The target was a thiamine-binding protein domain-containing protein, of which the sequence here may represent a single domain. The site spanned a stretch of strand, its flanking loops and neighboring helices, including one near the C-terminus. The binder was a nanobody.

Target sequence: MNHKHIINMGIQIVPKSKNLDSYHLVDKAIEVIQKSGVKYVVTPFETVMEGEQKELMEIAQKAQEAVLNAGADEVLVYYRMQIRKTKDVWIMDKIEKYTP

Starting nanobody: QVQLQESGGGLVQAGGSLRLSCTTSGFTISTATLSWFRQAPGEEREFVGEIGAGDRYTRYADSVKGRFTISRDNAKNTFYLQMNSLKTEDTAVYYCARWRNGVNSPNPLGYYDPWGQGTQVTVSS

In silico complex, binder last:
Amino acid sequence: MNHKHIINMGIQIVPKSKNLDSYHLVDKAIEVIQKSGVKYVVTPFETVMEGEQKELMEIAQKAQEAVLNAGADEVLVYYRMQIRKTKDVWIMDKIEKYTP
Amino acid sequence: QVQLQESGGGLVQAGGSLRLSCTTSGFTISTATLSWFRQAPGEEREFVGEIGAGDRYTRYADSVKGRFTISRDNAKNTFYLQMNSLKTEDTAVYYCARWRNGVNSPNPLGYYDPWGQGTQVTVSS
């Protein structure tokens, strides 16, 4: 089912490599997300993207492939999604609720 | 040097229309997420609406939904706020702002950089 509403999708990619720096490998995933033009925030554990579900899934797939192509032997990938049946989900609604 | 500048503000009668422009420089407007905010005297800046990069979406605050429309013209490096059916409650300084991907901020307004200088909209009864 392809929802037309805006969702929030978190992605965390944990690369495994005997010889390569994990932060360098994760940067390849962030680069894919950055070049996509999608709205996102980076947290200590994950990158949260905001957009149409089909597009976000395609970006996520490209991000994890970029890490493998950069030399990771294995990736552990965690997806986290918030989807509403008839309403959009906005990052800023969550942030504004807990303003400092 | 990244810059935003609003124009098109002024005095308008209730029920009237006004179009604000935000002229940009120093970045590719088609790949940016751009927002309008407004601030009435003595109040905090409040979200009005947003157009996603590549025209992925438009979003509006409930108070303006159906009356205001955001659009962009990539060739002119300008995005617009078309305001119809104006009410006295819409009186405020209107600001345009760009979403900054990849930043964190202790408050919601810190996710936007840069901001325009603002343009006054006054709706008379």

All structures and effects on binding described here were computed, and none was tested by experiment. Numbering runs sequentially along each chain and follows no antibody scheme.

In the starting model, CDR3 lay against the target's strand: Asn101 hydrogen-bonded to the backbone of target Val38 and Tyr40, and Asn104 to that of Val42. Binder Trp99, Pro108 and Tyr111 together covered a hydrophobic patch formed by target Val41, Met92 and Ile95. In CDR2, Glu50, Arg56 and Arg59 made salt bridges to target Lys39, Glu55 and Asp93, respectively, while Tyr57 rested on target Ile6 and Trp90. A script chose the replacements, and each trial was built on and compared with the best design so far, the incumbent.

With Gly102Trp, the first trial, predicted binding weakened sharply. This CDR3 glycine had only grazed target Tyr40 and Val42, and the variant could not be placed reliably on the target. A glycine beside a strand can let two main chains approach closely, so the indole may have found no room, or the loop may have needed glycine's conformational freedom.

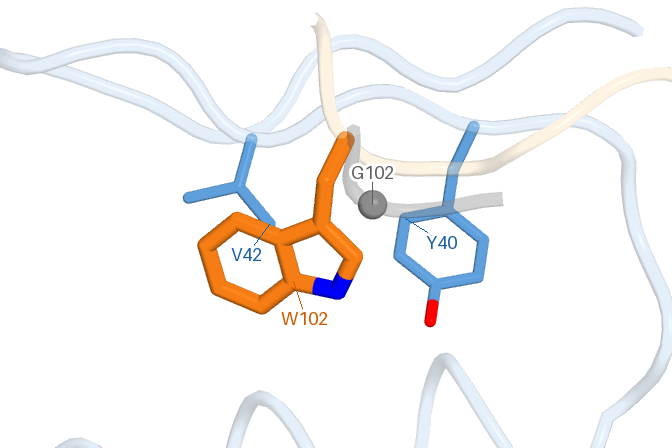
Gly102Trp beside target Tyr40 and Val42, with the old side chain in gray, the new one in orange and target residues in blue. Only one of the repeated predictions is pictured each time, with dashes for its possible hydrogen bonds; the text counts only contacts that most of the models share.

Under Glu50Asp + Arg59Ile, the computed affinity moved downward. Binder Glu50 had paired with target Lys39, despite lying near the like charge of the target's own Glu50, and Arg59 had leaned on target Trp90 while pairing with Asp93. No dependable complex emerged. Aspartate has a shorter reach and isoleucine has no charge, so either salt bridge could have suffered, but the effects could not be separated.

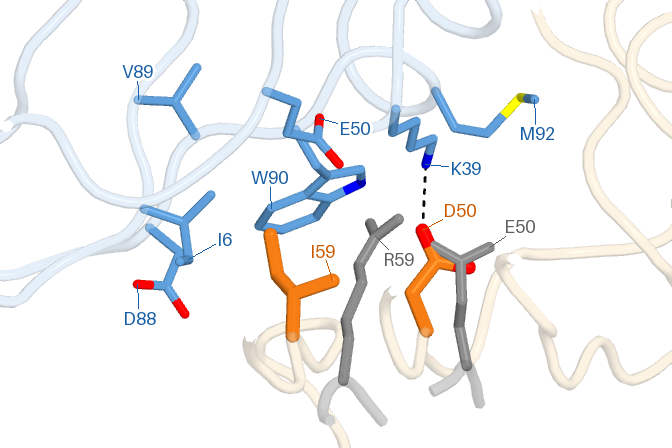
Glu50Asp + Arg59Ile, with target residues including Lys39, Glu50 and Trp90.

After Asn107Tyr, the binder was predicted to hold the target about as tightly as the incumbent did. Neither side chain made a lasting contact from this CDR3 position, so the added ring apparently had nothing to work against. The starting design stayed in place.

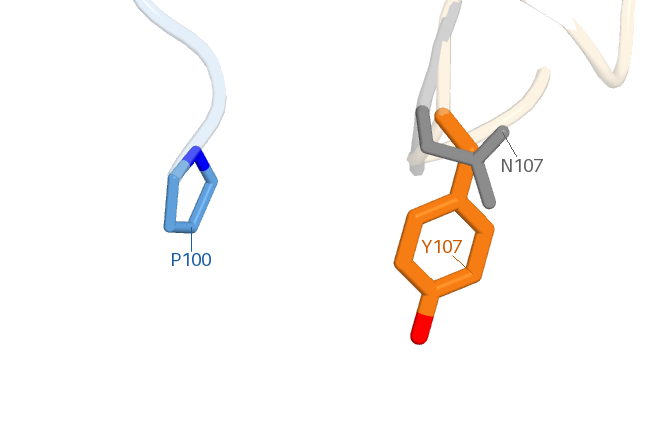
Asn107Tyr, shown with target Pro100.

With Arg56Phe + Tyr111Met, modeled binding weakened. Phenylalanine still lay against target Glu55, but gave up arginine's salt bridge to it and the hydrogen bond to the backbone of target Ser36. Methionine kept tyrosine's contacts with target Met92 and Ile95 but lost Val41. Nearby, binder Trp99 gained a hydrogen bond to the target backbone and Asn104 lost its own. The missing polar contacts of Arg56 were a plausible cause, although neither replacement was tried alone.

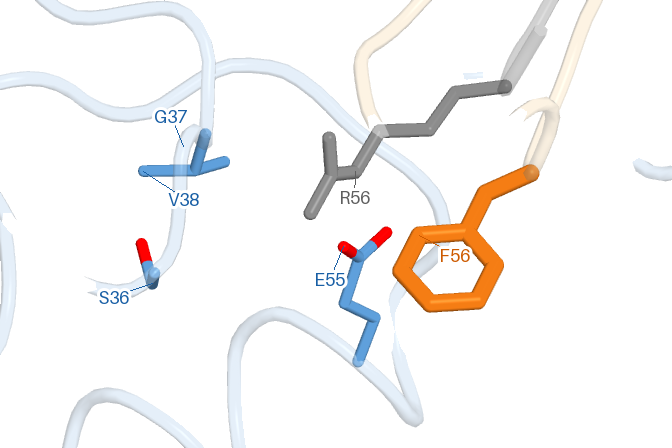
Arg56Phe among target Ser36, Gly37, Val38 and Glu55.

Under Arg59Phe + Asn101Ile, the expected affinity fell steeply, and the model offered no trustworthy binding geometry. Both replacements exchanged a polar group for hydrocarbon. Phenylalanine could not reproduce the salt bridge to target Asp93, and isoleucine lacked the amide with which Asn101 could engage the backbone of target Val38 and Tyr40. Covering backbone polar groups without giving them a partner is generally costly, and may have been so here.

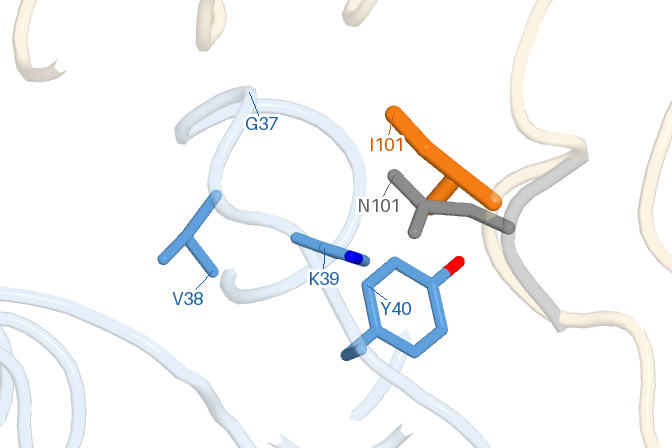
Asn101Ile, laid onto the earlier design's pose, beside target Gly37, Val38, Lys39 and Tyr40.

After Pro108Ala, the binder's predicted grip was about the same as the incumbent's. This CDR3 proline had touched target Met92, Ile95, Glu96 and Thr99, whereas alanine reached only Glu96. Binder Tyr112 came into contact with target Met92, perhaps making up the difference. Proline seemed dispensable, but alanine offered no advantage and was not kept.

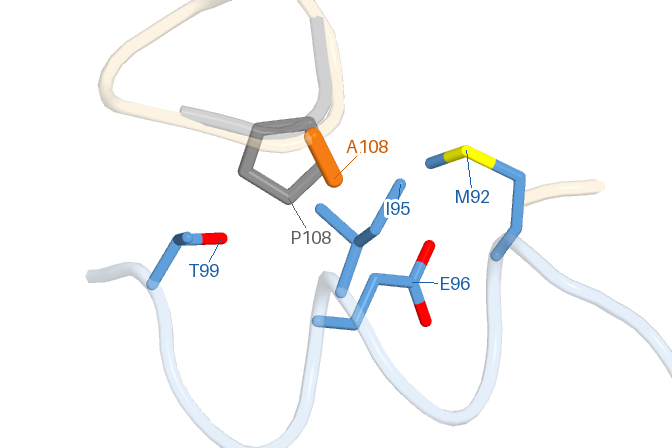
Pro108Ala with target Met92, Ile95, Glu96 and Thr99.

With Trp99Phe, computed binding held steady. The smaller ring stayed against target Lys39 and Met92 and let go of Val41, suggesting that a single aromatic ring could do most of the indole's work in this part of CDR3. The incumbent kept its tryptophan.

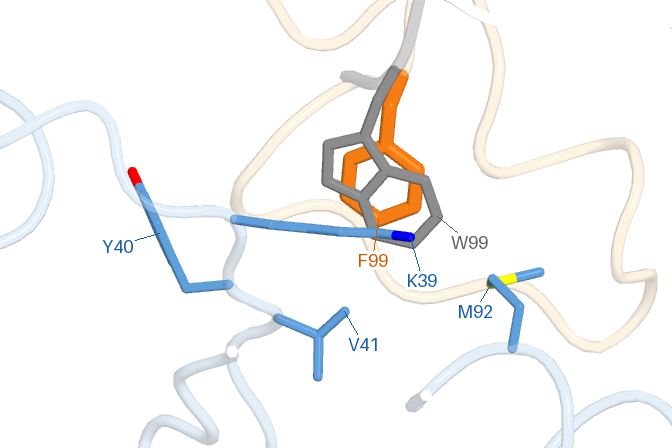
Trp99Phe with target Lys39, Tyr40, Val41 and Met92.

Under Asn107Leu, the predicted affinity did not move appreciably. Like asparagine and tyrosine before it, leucine found no stable partner on the target. Binder Trp99 picked up a hydrogen bond to the backbone of target Tyr40, and Asn104 traded its bond to target Val42 for packing on Val41, with no evident net benefit.

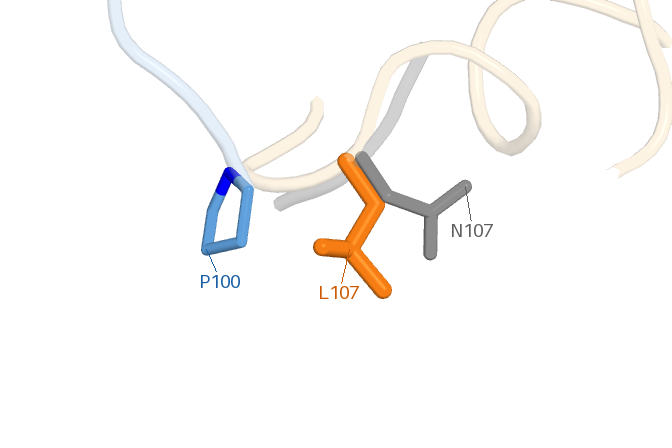
Asn107Leu, shown with target Pro100.

After Trp99Glu + Tyr111Met, the binder was expected to hold on far more loosely than the incumbent, and no credible docking was found. These CDR3 rings had together covered target Lys39, Val41, Met92 and Ile95. Glutamate might in principle pair with the lysine, but it also brought a charge to a largely hydrophobic patch. Losing both rings probably left that patch poorly covered, though each replacement's share was unknown.

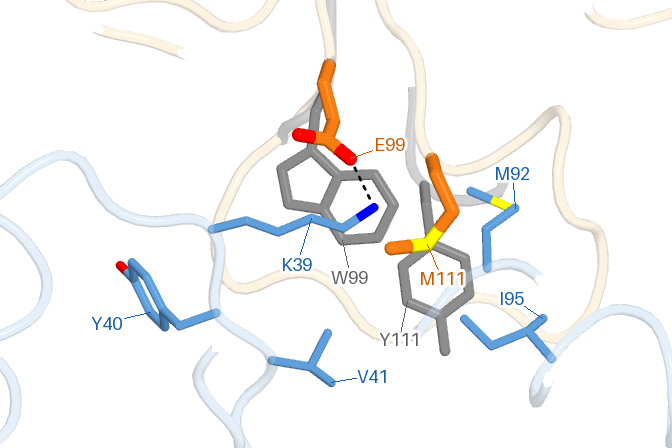
Trp99Glu + Tyr111Met with target Lys39, Tyr40, Val41, Met92 and Ile95.

With Arg59Phe alone, predicted binding weakened, and the binder's placement was again uncertain. A phenyl ring might have suited target Trp90, but it could not replace arginine's pairing with Asp93. The loss was smaller than with Arg59Phe + Asn101Ile, which implied that Asn101Ile had done additional harm in that pair.

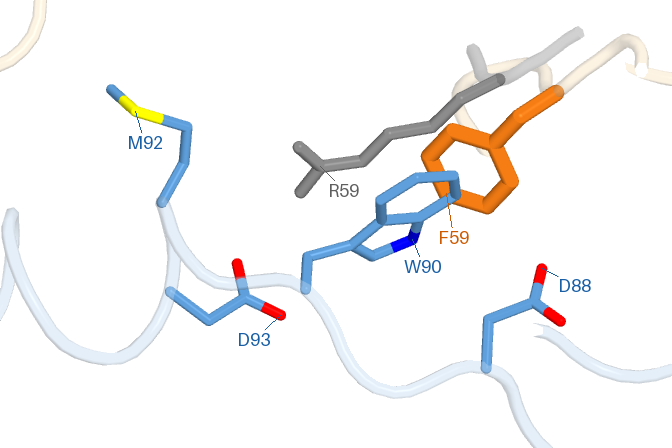
Arg59Phe with target Asp88, Trp90, Met92 and Asp93.

Under Thr33Ile + Pro108Tyr, the modeled affinity moved upward, and this variant became the incumbent. In CDR1, Thr33 had scarcely reached target Lys39, whereas isoleucine packed against it. Tyr108 hydrogen-bonded to the same lysine and preserved contact with target Met92 and Ile95. Lysine offers both a hydrocarbon stem and a polar tip, so each replacement made chemical sense, but neither could be credited separately.

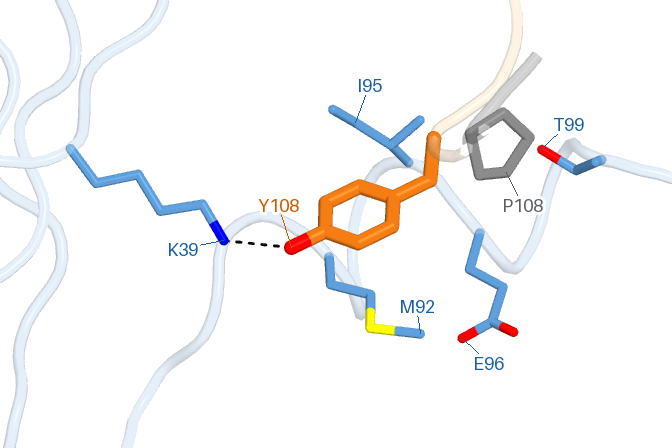
Pro108Tyr with target Lys39, Met92, Ile95, Glu96 and Thr99.

After Asn104Leu, the binder held on about as tightly as the new incumbent in the calculations. By then Asn104 only brushed target Val42, and leucine settled against Val41 and Thr43. Other contacts were reshuffled, with binder Tyr108 leaving target Ile95 and Tyr111 exchanging target Val41 for Met92. Gains and losses may have canceled, and the leucine was not carried forward.

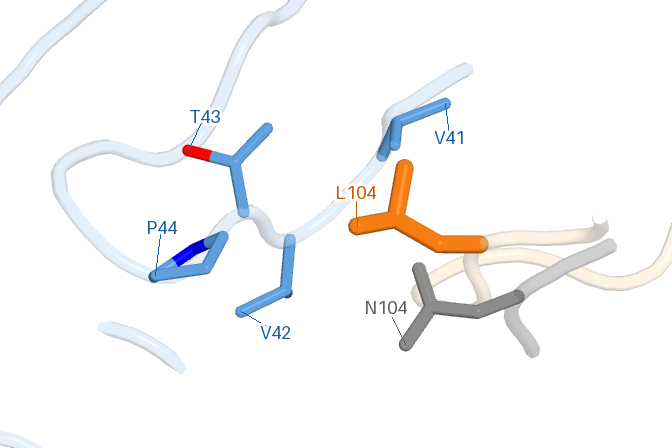
Asn104Leu alongside target Val41, Val42, Thr43 and Pro44.

With Trp99Tyr, predicted binding improved, and the replacement joined the incumbent. Tryptophan had been resting on target Lys39 and Val41; tyrosine lay against Lys39 and Met92 and hydrogen-bonded to the backbone of Tyr40. Binder Gly102 also formed main-chain hydrogen bonds with target Tyr40 and Val42. A smaller ring with a polar tip may have let CDR3 seat more closely along the strand. The neutral result for phenylalanine was consistent with a role for the hydroxyl, although it came from an earlier background.

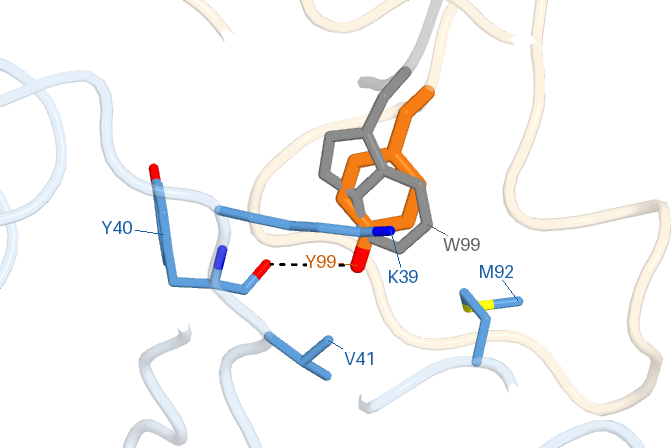
Trp99Tyr with target Lys39, Tyr40, Val41 and Met92.

Under Arg59Met + Asn101Val, the computed affinity dropped far below the incumbent's. Arg59 had still been paired with target Asp93, and Asn101 bonded to the backbone of target Val38 and Tyr40. The variant gave no reliable structure to inspect, but neither new side chain could supply those polar interactions, which offered a likely explanation.

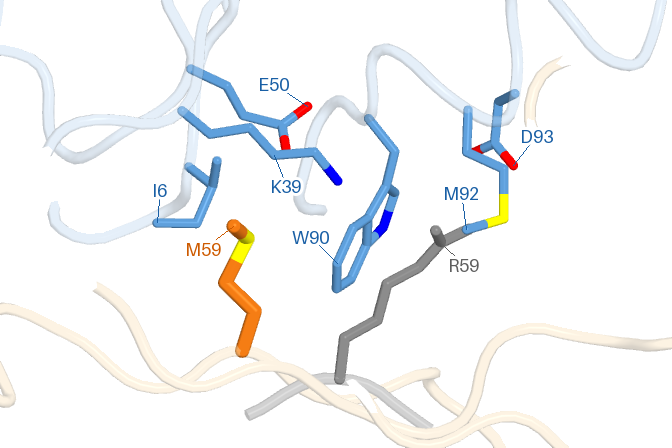
Arg59Met with target residues including Lys39, Trp90, Met92 and Asp93.

After Arg59Met alone, the binder was predicted to hold the target much more loosely than the incumbent did. Methionine nestled against target Ile6 and Trp90, but the salt bridge to Asp93 was gone. CDR3 shifted too, with Tyr99 losing target Met92 and Gly102 its bond to target Tyr40. Extra hydrophobic contact apparently could not substitute for the charge. Since this replacement sufficed for a large loss, the cost of Asn101Val remained unresolved.

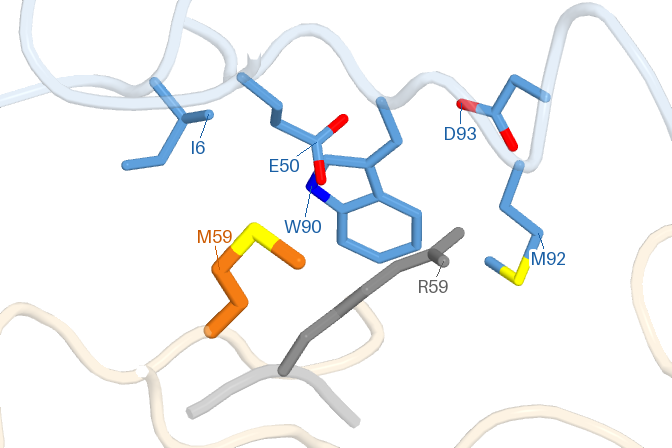
Arg59Met with target Ile6, Glu50, Trp90, Met92 and Asp93.

With Gly52Ala, modeled binding improved, and the alanine was kept. Neither residue at this CDR2 position made a persistent contact with the target, so direct contacts did not explain the gain. Binder Tyr57, however, regained its earlier contact with target Ile6 and both packed against and hydrogen-bonded to target Glu50, while Asn101 slipped off target Lys39. The methyl group may have steadied the loop in a shape that presented Tyr57 better.

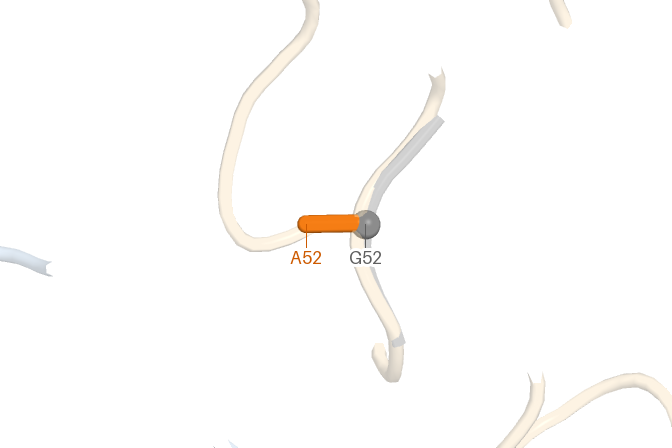
Gly52Ala, with no target residue near enough to be drawn.

The best design overall carried Thr33Ile + Gly52Ala + Trp99Tyr + Pro108Tyr. It was predicted to bind far better than the starting nanobody, with a confidently modeled interface.

Final nanobody: QVQLQESGGGLVQAGGSLRLSCTTSGFTISTAILSWFRQAPGEEREFVGEIAAGDRYTRYADSVKGRFTISRDNAKNTFYLQMNSLKTEDTAVYYCARYRNGVNSPNYLGYYDPWGQGTQVTVSS

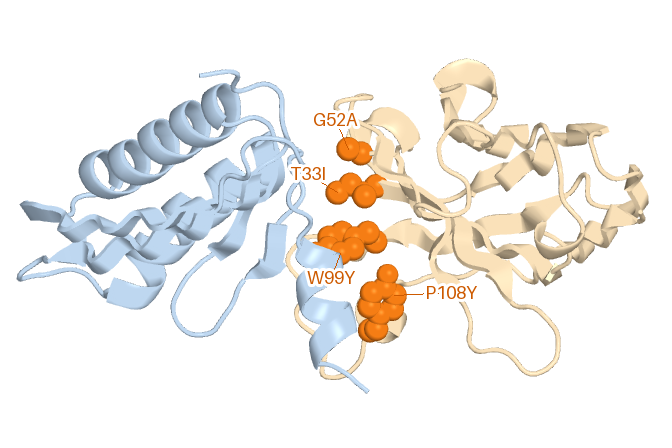
The whole final complex, with the target in pale blue, the binder in pale orange and the side chains that differ from the start as orange spheres.

Taken together, the predictions favored a binder that met the target's Val38 to Val42 backbone with hydrogen bonds, through tyrosine at binder position 99, asparagine at 101 and glycine at 102. They favored aromatic cover for the patch around target Met92 and Ile95, finally supplied by binder Tyr99, Tyr108, Tyr111 and Tyr112. Target Lys39 was held by packing from Ile33 and Tyr99 and a salt bridge from binder Glu50; its hydrogen bond with Tyr108 did not persist in the final model. In CDR2, the preferred arrangement had arginines at 56 and 59 facing target Glu55 and Asp93, a tyrosine at 57 and an alanine at 52. The case for Arg59 was the firmest, since every variant that replaced it fared worse.

The replacements tried at binder positions 104 and 107 made little difference. What the predictions disfavored was bulk at 102, removing the rings at 99 and 111 together, and hydrophobic side chains in place of Arg59 or, on evidence from paired replacements only, Arg56 and Asn101.